The target is a PKD domain-containing protein from Galactobacter valiniphilus.

Target sequence: MASLPIPASALRSQLNGFSLRNANTNIYADGSSHTLNTTILGQSVTITVTPVRYDFGYGDGTSKTTSTPGGPLKDDGFETPTTTGHVYKETGKYSITLTTHYAGTFSVNGGPAQTIPGTATVNSTPMPLQIWRTKHYQVQAACTPGSTAPGCVPPGG

Starting binder sequence: MKKYYKLELENDGEPDVYSAVVKTDKKEIKKIYKLMLKYIKKGSDFKITPNGYELEIFKFKKKKK

Predicted structure:
Amino acid sequence: MASLPIPASALRSQLNGFSLRNANTNIYADGSSHTLNTTILGQSVTITVTPVRYDFGYGDGTSKTTSTPGGPLKDDGFETPTTTGHVYKETGKYSITLTTHYAGTFSVNGGPAQTIPGTATVNSTPMPLQIWRTKHYQVQAACTPGSTAPGCVPPGG
Amino acid sequence: MKKYYKLELENDGEPDVYSAVVKTDKKEIKKIYKLMLKYIKKGSDFKITPNGYELEIFKFKKKKK
């Protein structure tokens, strides 16, 4: 199992690498079976591997193990908890990790599938994620030269 | 009732702040922030169209304290 050339699952986030602190951040993966065909001792061998466990690392010292890869939402997801998602309490740059565990079967010359003992693990490319915060306040007008309104946009900005 | 608001989007790990001044209802501010966040990857000044009007978002550096 451990030596099989299994493609890594792809990590995804709902807003493609950006979210807000104290909001739900939907993090998920593609999770698909793979079929490998090879010849061993003159025999045609078909190997099928299926994901059975996902270990998400959220980059803030927390982690979660799931049996589902999750999936995308139709909106930003800030108000939608998901099985594979996370809520960050601090702004920052985080590196999200994923280890996918595969169970496998094989068949010889189109014969019945047999279980391969054990599992294989495959690490995904870490996914960067930036967590931002918002701040707003009322001002009297758009910034003008000499304005004292807080938060005027600088010239050229 | 529409009023002028200064909106800022900050990250403590970044020196940059993204900001706009917009005349809008307070209830629309959340929608504007969602659009700002969606397009922040450009890394420079950019424009968004919340409710059909064009709003320019400016990048500037945080002041050191």

All structures and outcomes here are computed rather than measured, so real binding may differ.

## Candidate 1

With Y4W/L37E/F58D, the binder's predicted affinity for the target falls sharply. The model cannot place this candidate reliably. In the parent (the best design so far, here the starting binder), Y4 on the first strand lies against target V139, Q140 and A141, while F58 on the fourth has no stable contact. L37, on the binder's helix, meets a hydrophobic patch formed by target F18, L20, F78 and W132. Burying a charged glutamate there is a plausible cause of the loss.

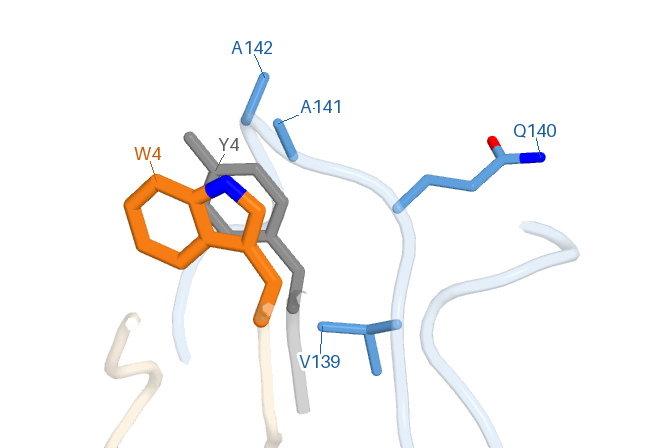
Y4W beside target V139, Q140, A141 and A142, with the old side chain in gray, the new one in orange and target residues in blue. In every panel, a dashed line is a polar contact in that particular model; some don't hold up in repeat predictions, and the text doesn't count them.

## Candidate 2

The Y4K/Y5M/I29L variant is expected to lose much of the parent's affinity. No dependable binding mode emerges. In the parent, Y4 makes a backbone hydrogen bond to target V139, Y5 rests against target Q138, and the helix residue I29 touches target H136. Lysine could keep the backbone bond, but it lacks a broad ring to cover the neighboring surface, which may contribute to the drop.

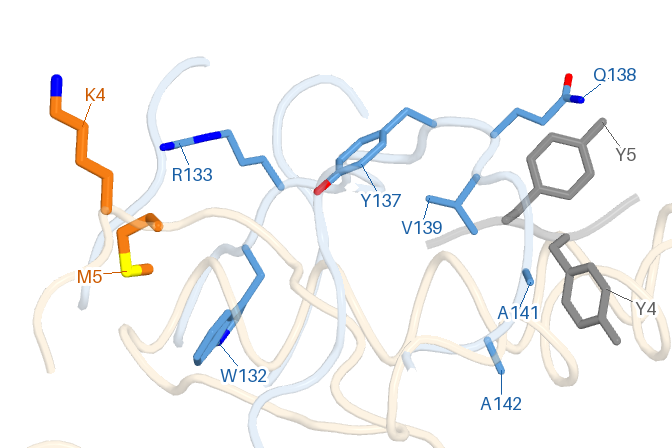
Y4K/Y5M laid onto the parent's pose, near target Y137, Q138 and V139.

## Candidate 3

Predicted binding after L7E/E10P/K30R is greatly reduced. The candidate's position on the target is uncertain. The parent's L7 touches target H136, and its K30 forms a salt bridge with target E79. Binder E10 holds target R133 through both a backbone hydrogen bond and a salt bridge. Proline has neither a backbone NH nor a charge, so it probably disrupts this pairing of binder and target strands.

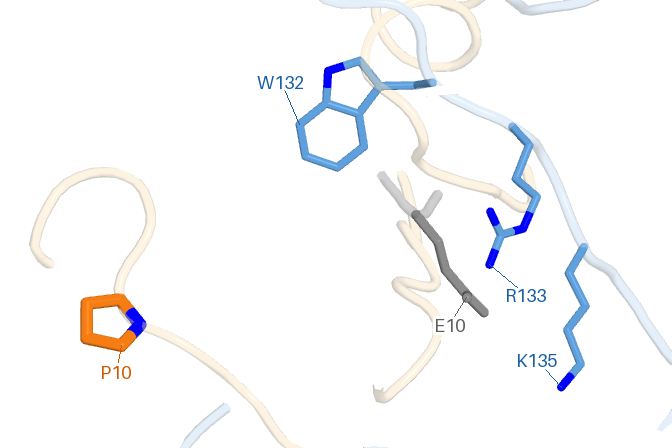
E10P laid onto the parent's pose, near target W132, R133 and K135.

## Candidate 4

Benchmarked against the parent, E10N/D12E/F58I ranks lower for predicted binding. Binder N10 keeps the backbone bond to target R133 but gives up the salt bridge. In the following loop, E12 preserves the aspartate's hydrogen bonds to target T91 and its salt bridge to R133. I58, like the phenylalanine before it, makes no stable contact. The missing charge at position 10 is the likeliest cost, and small gains around binder Y4 and E8 apparently do not offset it.

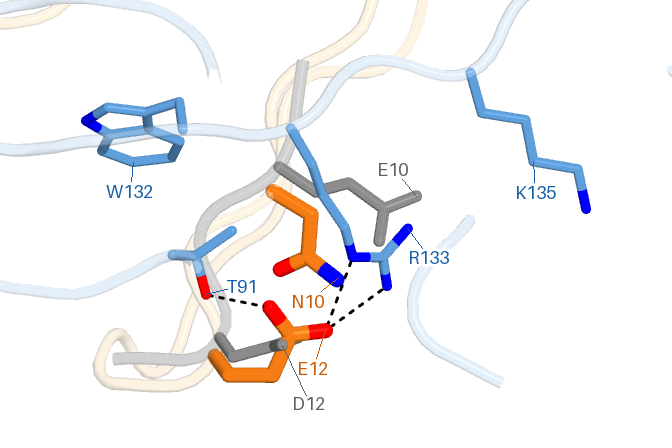
E10N/D12E with target T91, R133 and K135.

## Candidate 5

Think of Y5H/K6N/L7H as a large downgrade to predicted binding. The model finds no convincing arrangement for the complex. These consecutive residues of the parent's first strand touch target Q138, Y137 and H136 respectively, and K6 also bonds to the Y137 backbone and reaches target V153. The replacements offer less nonpolar surface, and asparagine is a poor strand former, so the strand may be less able to hold its shape.

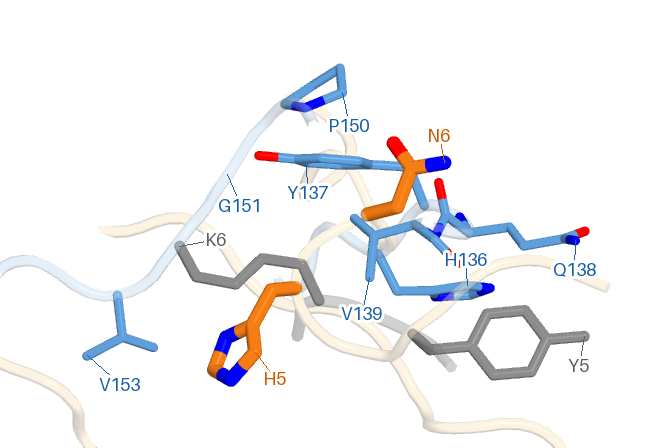
Y5H/K6N laid onto the parent's pose, near target Y137, Q138 and V153.

## Candidate 6

Against the target, L7N/E8A/K41M is predicted to perform far worse than the parent. It has no trustworthy docked structure. In the parent, E8 bonds to the backbone of target K135, and the loop residue K41 leans on target F18. L7, next to target H136, again becomes polar. Glutamate, histidine and asparagine there have all accompanied severe losses, suggesting a need for hydrophobicity, though none is tested alone.

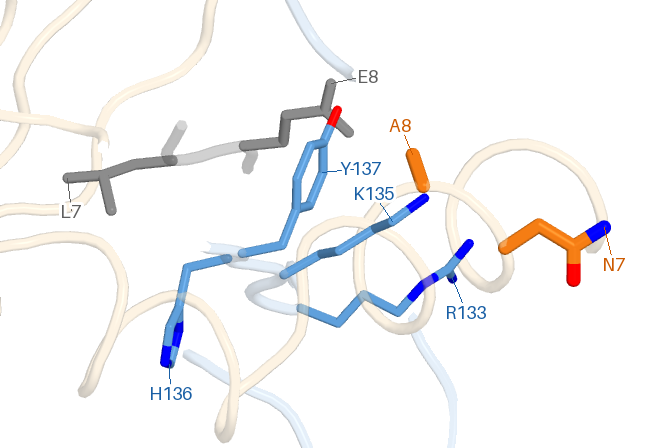
L7N/E8A laid onto the parent's pose, near target K135, H136 and Y137.

## Candidate 7

Y5F/K6E/K30Q modifies the binder next, and its computed affinity falls. Binder F5 still rests against target Q138. E6 keeps the backbone bond to target Y137 and adds another hydrogen bond to that residue, but no longer reaches target V153. On the helix, neutral Q30 loses the salt bridge to target E79. Either lost contact could matter, despite new ones from binder Y4, V21 and F58 to the target's A142–P145 loop.

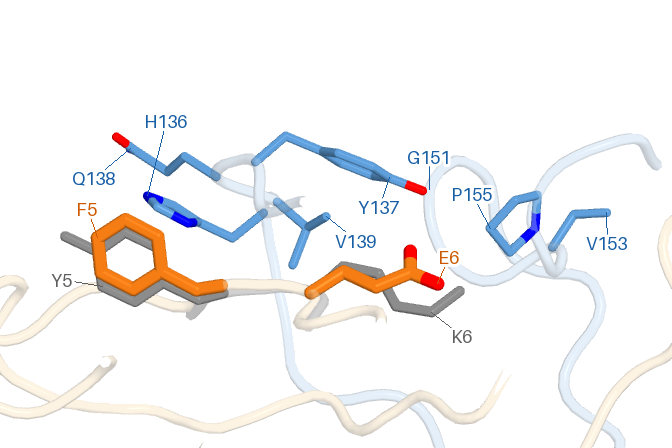
Y5F/K6E with target Y137, Q138 and V153.

## Candidate 8

The Y4W/G13A/Y33Q variant is expected to gain a great deal of affinity. Binder W4 retains the tyrosine's contacts, and its larger ring also reaches target A142. In the loop after the first strand, G13 only grazed target K93, whereas A13 settles against target G92. On the helix, Q33 does what the tyrosine did, touching target T134 and hydrogen bonding to the K135 backbone. Binder E10 also gains contact with K135.

A snugger fit at both ends of the strand may help, but these modest changes do not fully explain so large a gain. Y4W also appeared in candidate 1, whose loss now seems more likely due to L37E or F58D. This candidate becomes the parent, and all three substitutions carry forward.

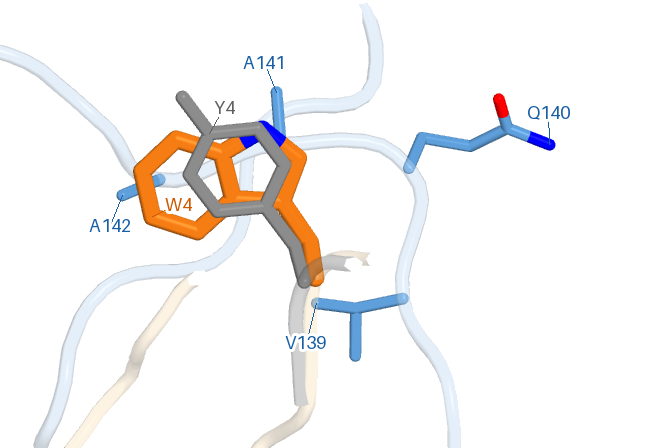
Y4W beside target V139, Q140, A141 and A142.

## Candidate 9

After E8R/V21A/L37F, modelled binding is reduced. Binder R8 keeps its backbone bond to target K135 but loses the glutamate's hydrogen bond to target Y137, and it brings positive charge to a basic stretch of the target. A21, on the second strand, trades target V153 for C143. F37 adds target L15 and F78 to the leucine's contacts. Touching more residues need not mean fitting better: the ring may suit the patch poorly, or the other substitutions may outweigh it.

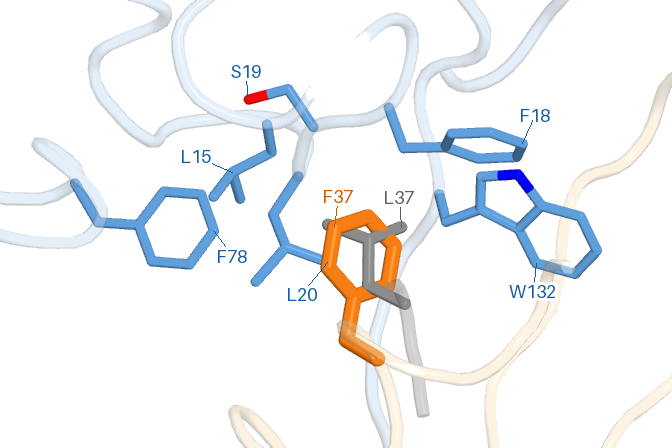
L37F among target L15, F18, L20, F78 and W132.

## Candidate 10

Compared with the parent, V21I/K34R/L37I ranks higher for predicted binding. Binder I21 touches target C143 and P145, where valine touched A142 and V153. On the helix, R34 stays against target F78 and moves its salt bridge from target D76 to E79. I37 keeps the leucine's contacts with target F18, S19, L20 and W132 and adds F78. Nearby, binder K38 picks up target L15 as K41 leaves F18.

These conservative substitutions plausibly refine the fit while preserving its chemistry, though their shares cannot be separated. All three are kept in the new parent.

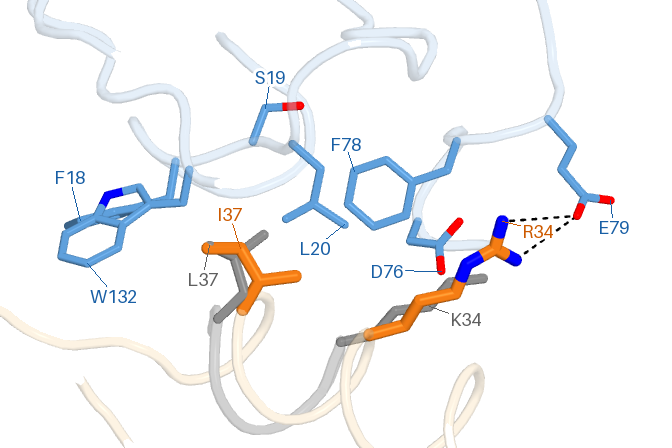
K34R/L37I with target F18, L20, D76, F78, E79 and W132.

## Candidate 11

Consider E10Y/E14H/I37Y a major downgrade in predicted affinity. Binder Y10 loses the salt bridges that this parent's E10 makes with target R133 and K135. The loop residue H14 stays beside target W132 but loses the glutamate's salt bridge to target K93. Y37 touches only target L15 and F18, leaving S19, L20, F78 and W132. Its bulky, polar-tipped ring seems not to fit the patch, so charge pairing and hydrophobic contact probably suffer together.

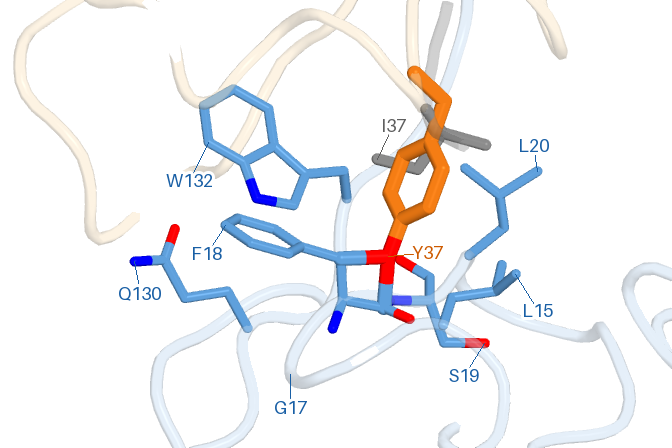
I37Y near target L15, F18, L20 and W132.

## Candidate 12

In the model, E8K/N11S/Y18R performs far worse against the target than the parent. The loop residue N11 hydrogen bonds to the backbones of target G92 and I131, while the shorter serine keeps the I131 bond and loses G92. Binder K8 and R18 retain their predecessors' contacts, with R18 on the second strand still touching target W132. Both add positive charge, however, near a target strand carrying R133 and K135. Repulsion and a looser loop could together account for the drop.

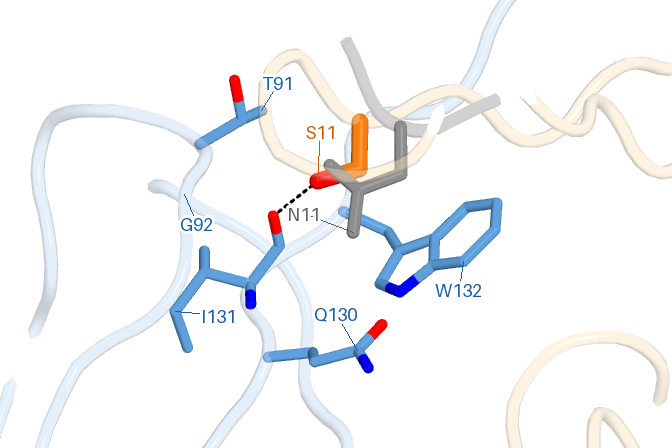
N11S with target G92, I131 and W132.

## Candidate 13

When E10R/N11V/I29V is introduced, predicted affinity drops steeply. Binder R10 replaces the salt bridges to target R133 and K135 with a like charge close to R133. V11 still touches target G92 and W132, but its nonpolar side chain cannot make the asparagine's hydrogen bonds. Binder A13 and E14 also slip away from G92 and W132, respectively. Since V29 stays against target H136, the damage probably centers on positions 10 and 11.

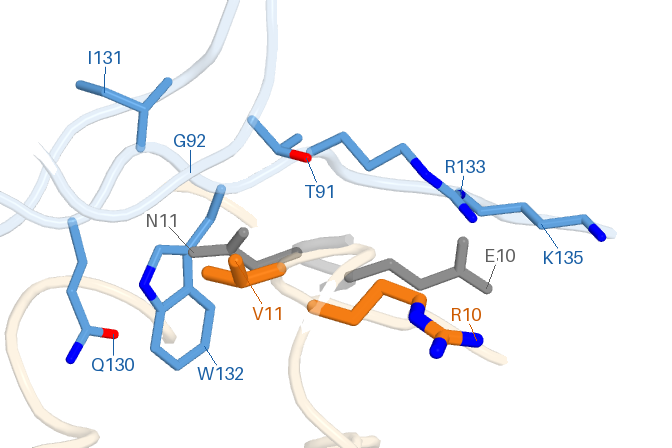
E10R/N11V with target G92, I131, R133 and K135.

## Candidate 14

The W4Y/K6Y/I37L variant will lose affinity, according to the model. Binder Y4 keeps the tryptophan's contacts and also touches target A142, while Y6 stays paired with target Y137 and adds P154. L37 meets the same target residues as isoleucine, although binder K38 loses target L15 and R34 shifts toward target D76. The contacts offer no clear explanation. Undoing two previously adopted substitutions may cost some shape complementarity, but K6Y could also be responsible.

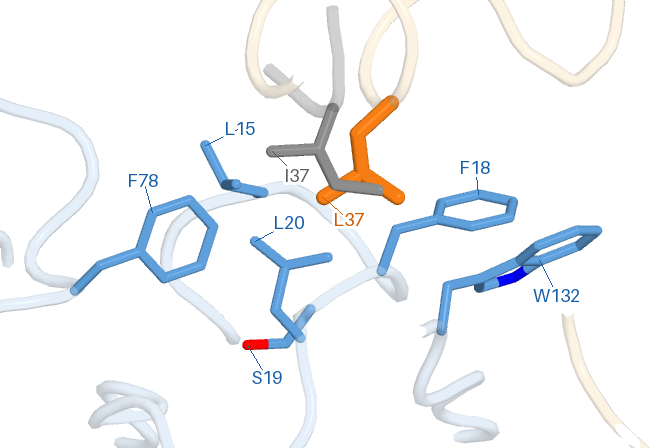
I37L among target F18, L20, F78 and W132.

## Candidate 15

Predicted binding after W4F/Y5V/R34N is about unchanged. Binder F4 covers target V139, A141 and A142, and V5 touches target H136 instead of Q138. N34 stays against target F78, but both it and binder K30 are left without a salt bridge to target E79. Those salt bridges therefore look dispensable, unless the strand substitutions compensate for them. The parent is retained.

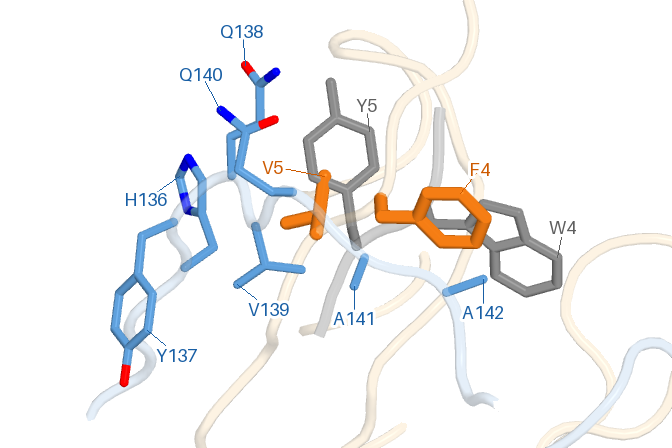
W4F/Y5V with target H136, Q138, V139, A141 and A142.

## Candidate 16

Set against the parent, E8V/E10A/F60N ranks lower in computed affinity. Binder V8 and A10 keep their backbone bonds to the target, but A10 cannot form salt bridges with target R133 and K135. On the fourth strand, F60 lies against target P145 and G146, whereas N60 only brushes G146. Backbone pairing alone seems unable to make up for the lost charges and aromatic contact.

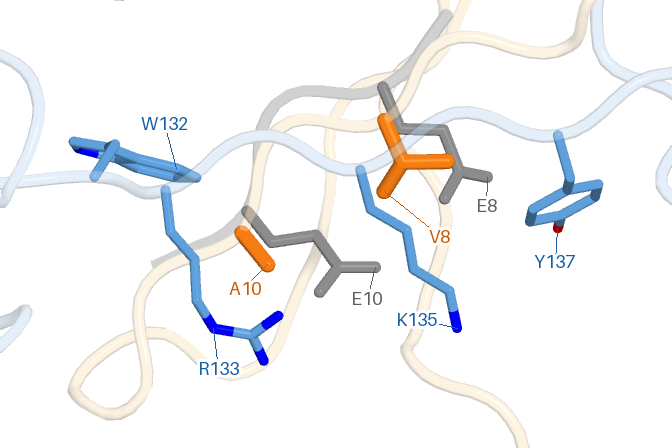
E8V/E10A with target R133, K135 and Y137.

## Candidate 17

Think of L9E/E10K/F58V as a severe setback for predicted binding. The model cannot settle on a bound structure. In the parent, L9 nestles against target W132 and T134, and F58 touches target P145. The substitutions would put a charge into the first of these contacts, shrink the second, and set binder K10 opposite target R133 and K135. Each is a plausible contributor.

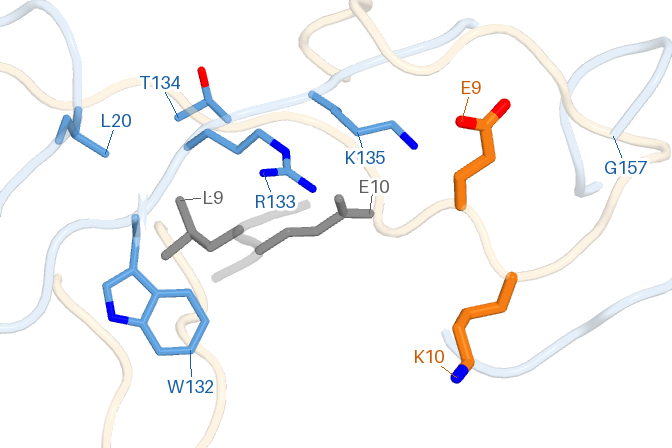
L9E/E10K laid onto the parent's pose, near target W132, R133, T134 and K135.

## What the target favors

The best design overall is candidate 10, which carries Y4W/G13A/V21I/Y33Q/K34R/L37I. Its interface is modelled with confidence, and it is predicted to bind far better than the starting binder.

Final binder sequence: MKKWYKLELENDAEPDVYSAIVKTDKKEIKKIQRLMIKYIKKGSDFKITPNGYELEIFKFKKKKK

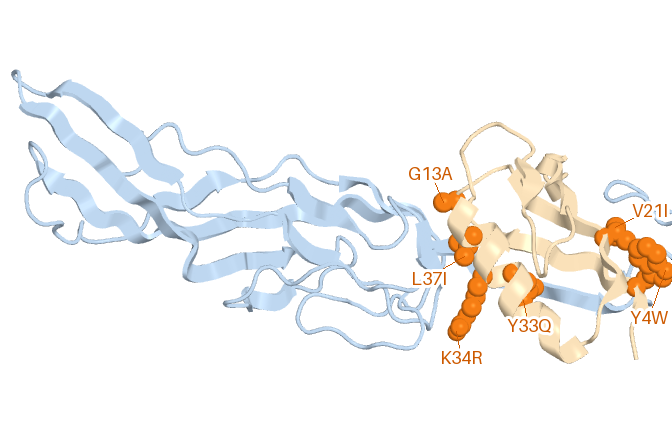
The whole final complex, with the target in pale blue, the binder in pale orange and side chains that differ from the start as orange spheres.

Because substitutions are always tested in groups, preferences at single positions are inferences. The predictions favor a binder strand whose positions 4, 6, 8 and 10 pair with the backbone of target V139, Y137, K135 and R133. That strand does best with an aromatic residue at 4 (tryptophan or phenylalanine), lysine at 6 and leucines at 7 and 9.

Acidic side chains at binder positions 8, 10, 12 and 14 suit the basic surface around target K93, R133 and K135. E10 has the most support, since every candidate replacing it loses predicted affinity. In the adjoining loop, the predictions favor asparagine at 11 to bond with the target backbone, and alanine at 13 against target G92.

On the helix, they favor an aliphatic residue at 37, with isoleucine in the best design, to meet target F18, L20, F78 and W132. Glutamine serves at 33, and the salt bridges to target E79 appear less important. Hydrophobic I21, F58 and F60 complete the interface around target P145.

The predictions argue against proline or polar replacements for leucine in the pairing strand, positive charge at 8 or 10, loss of the asparagine at 11, and a charged or aromatic side chain at 37.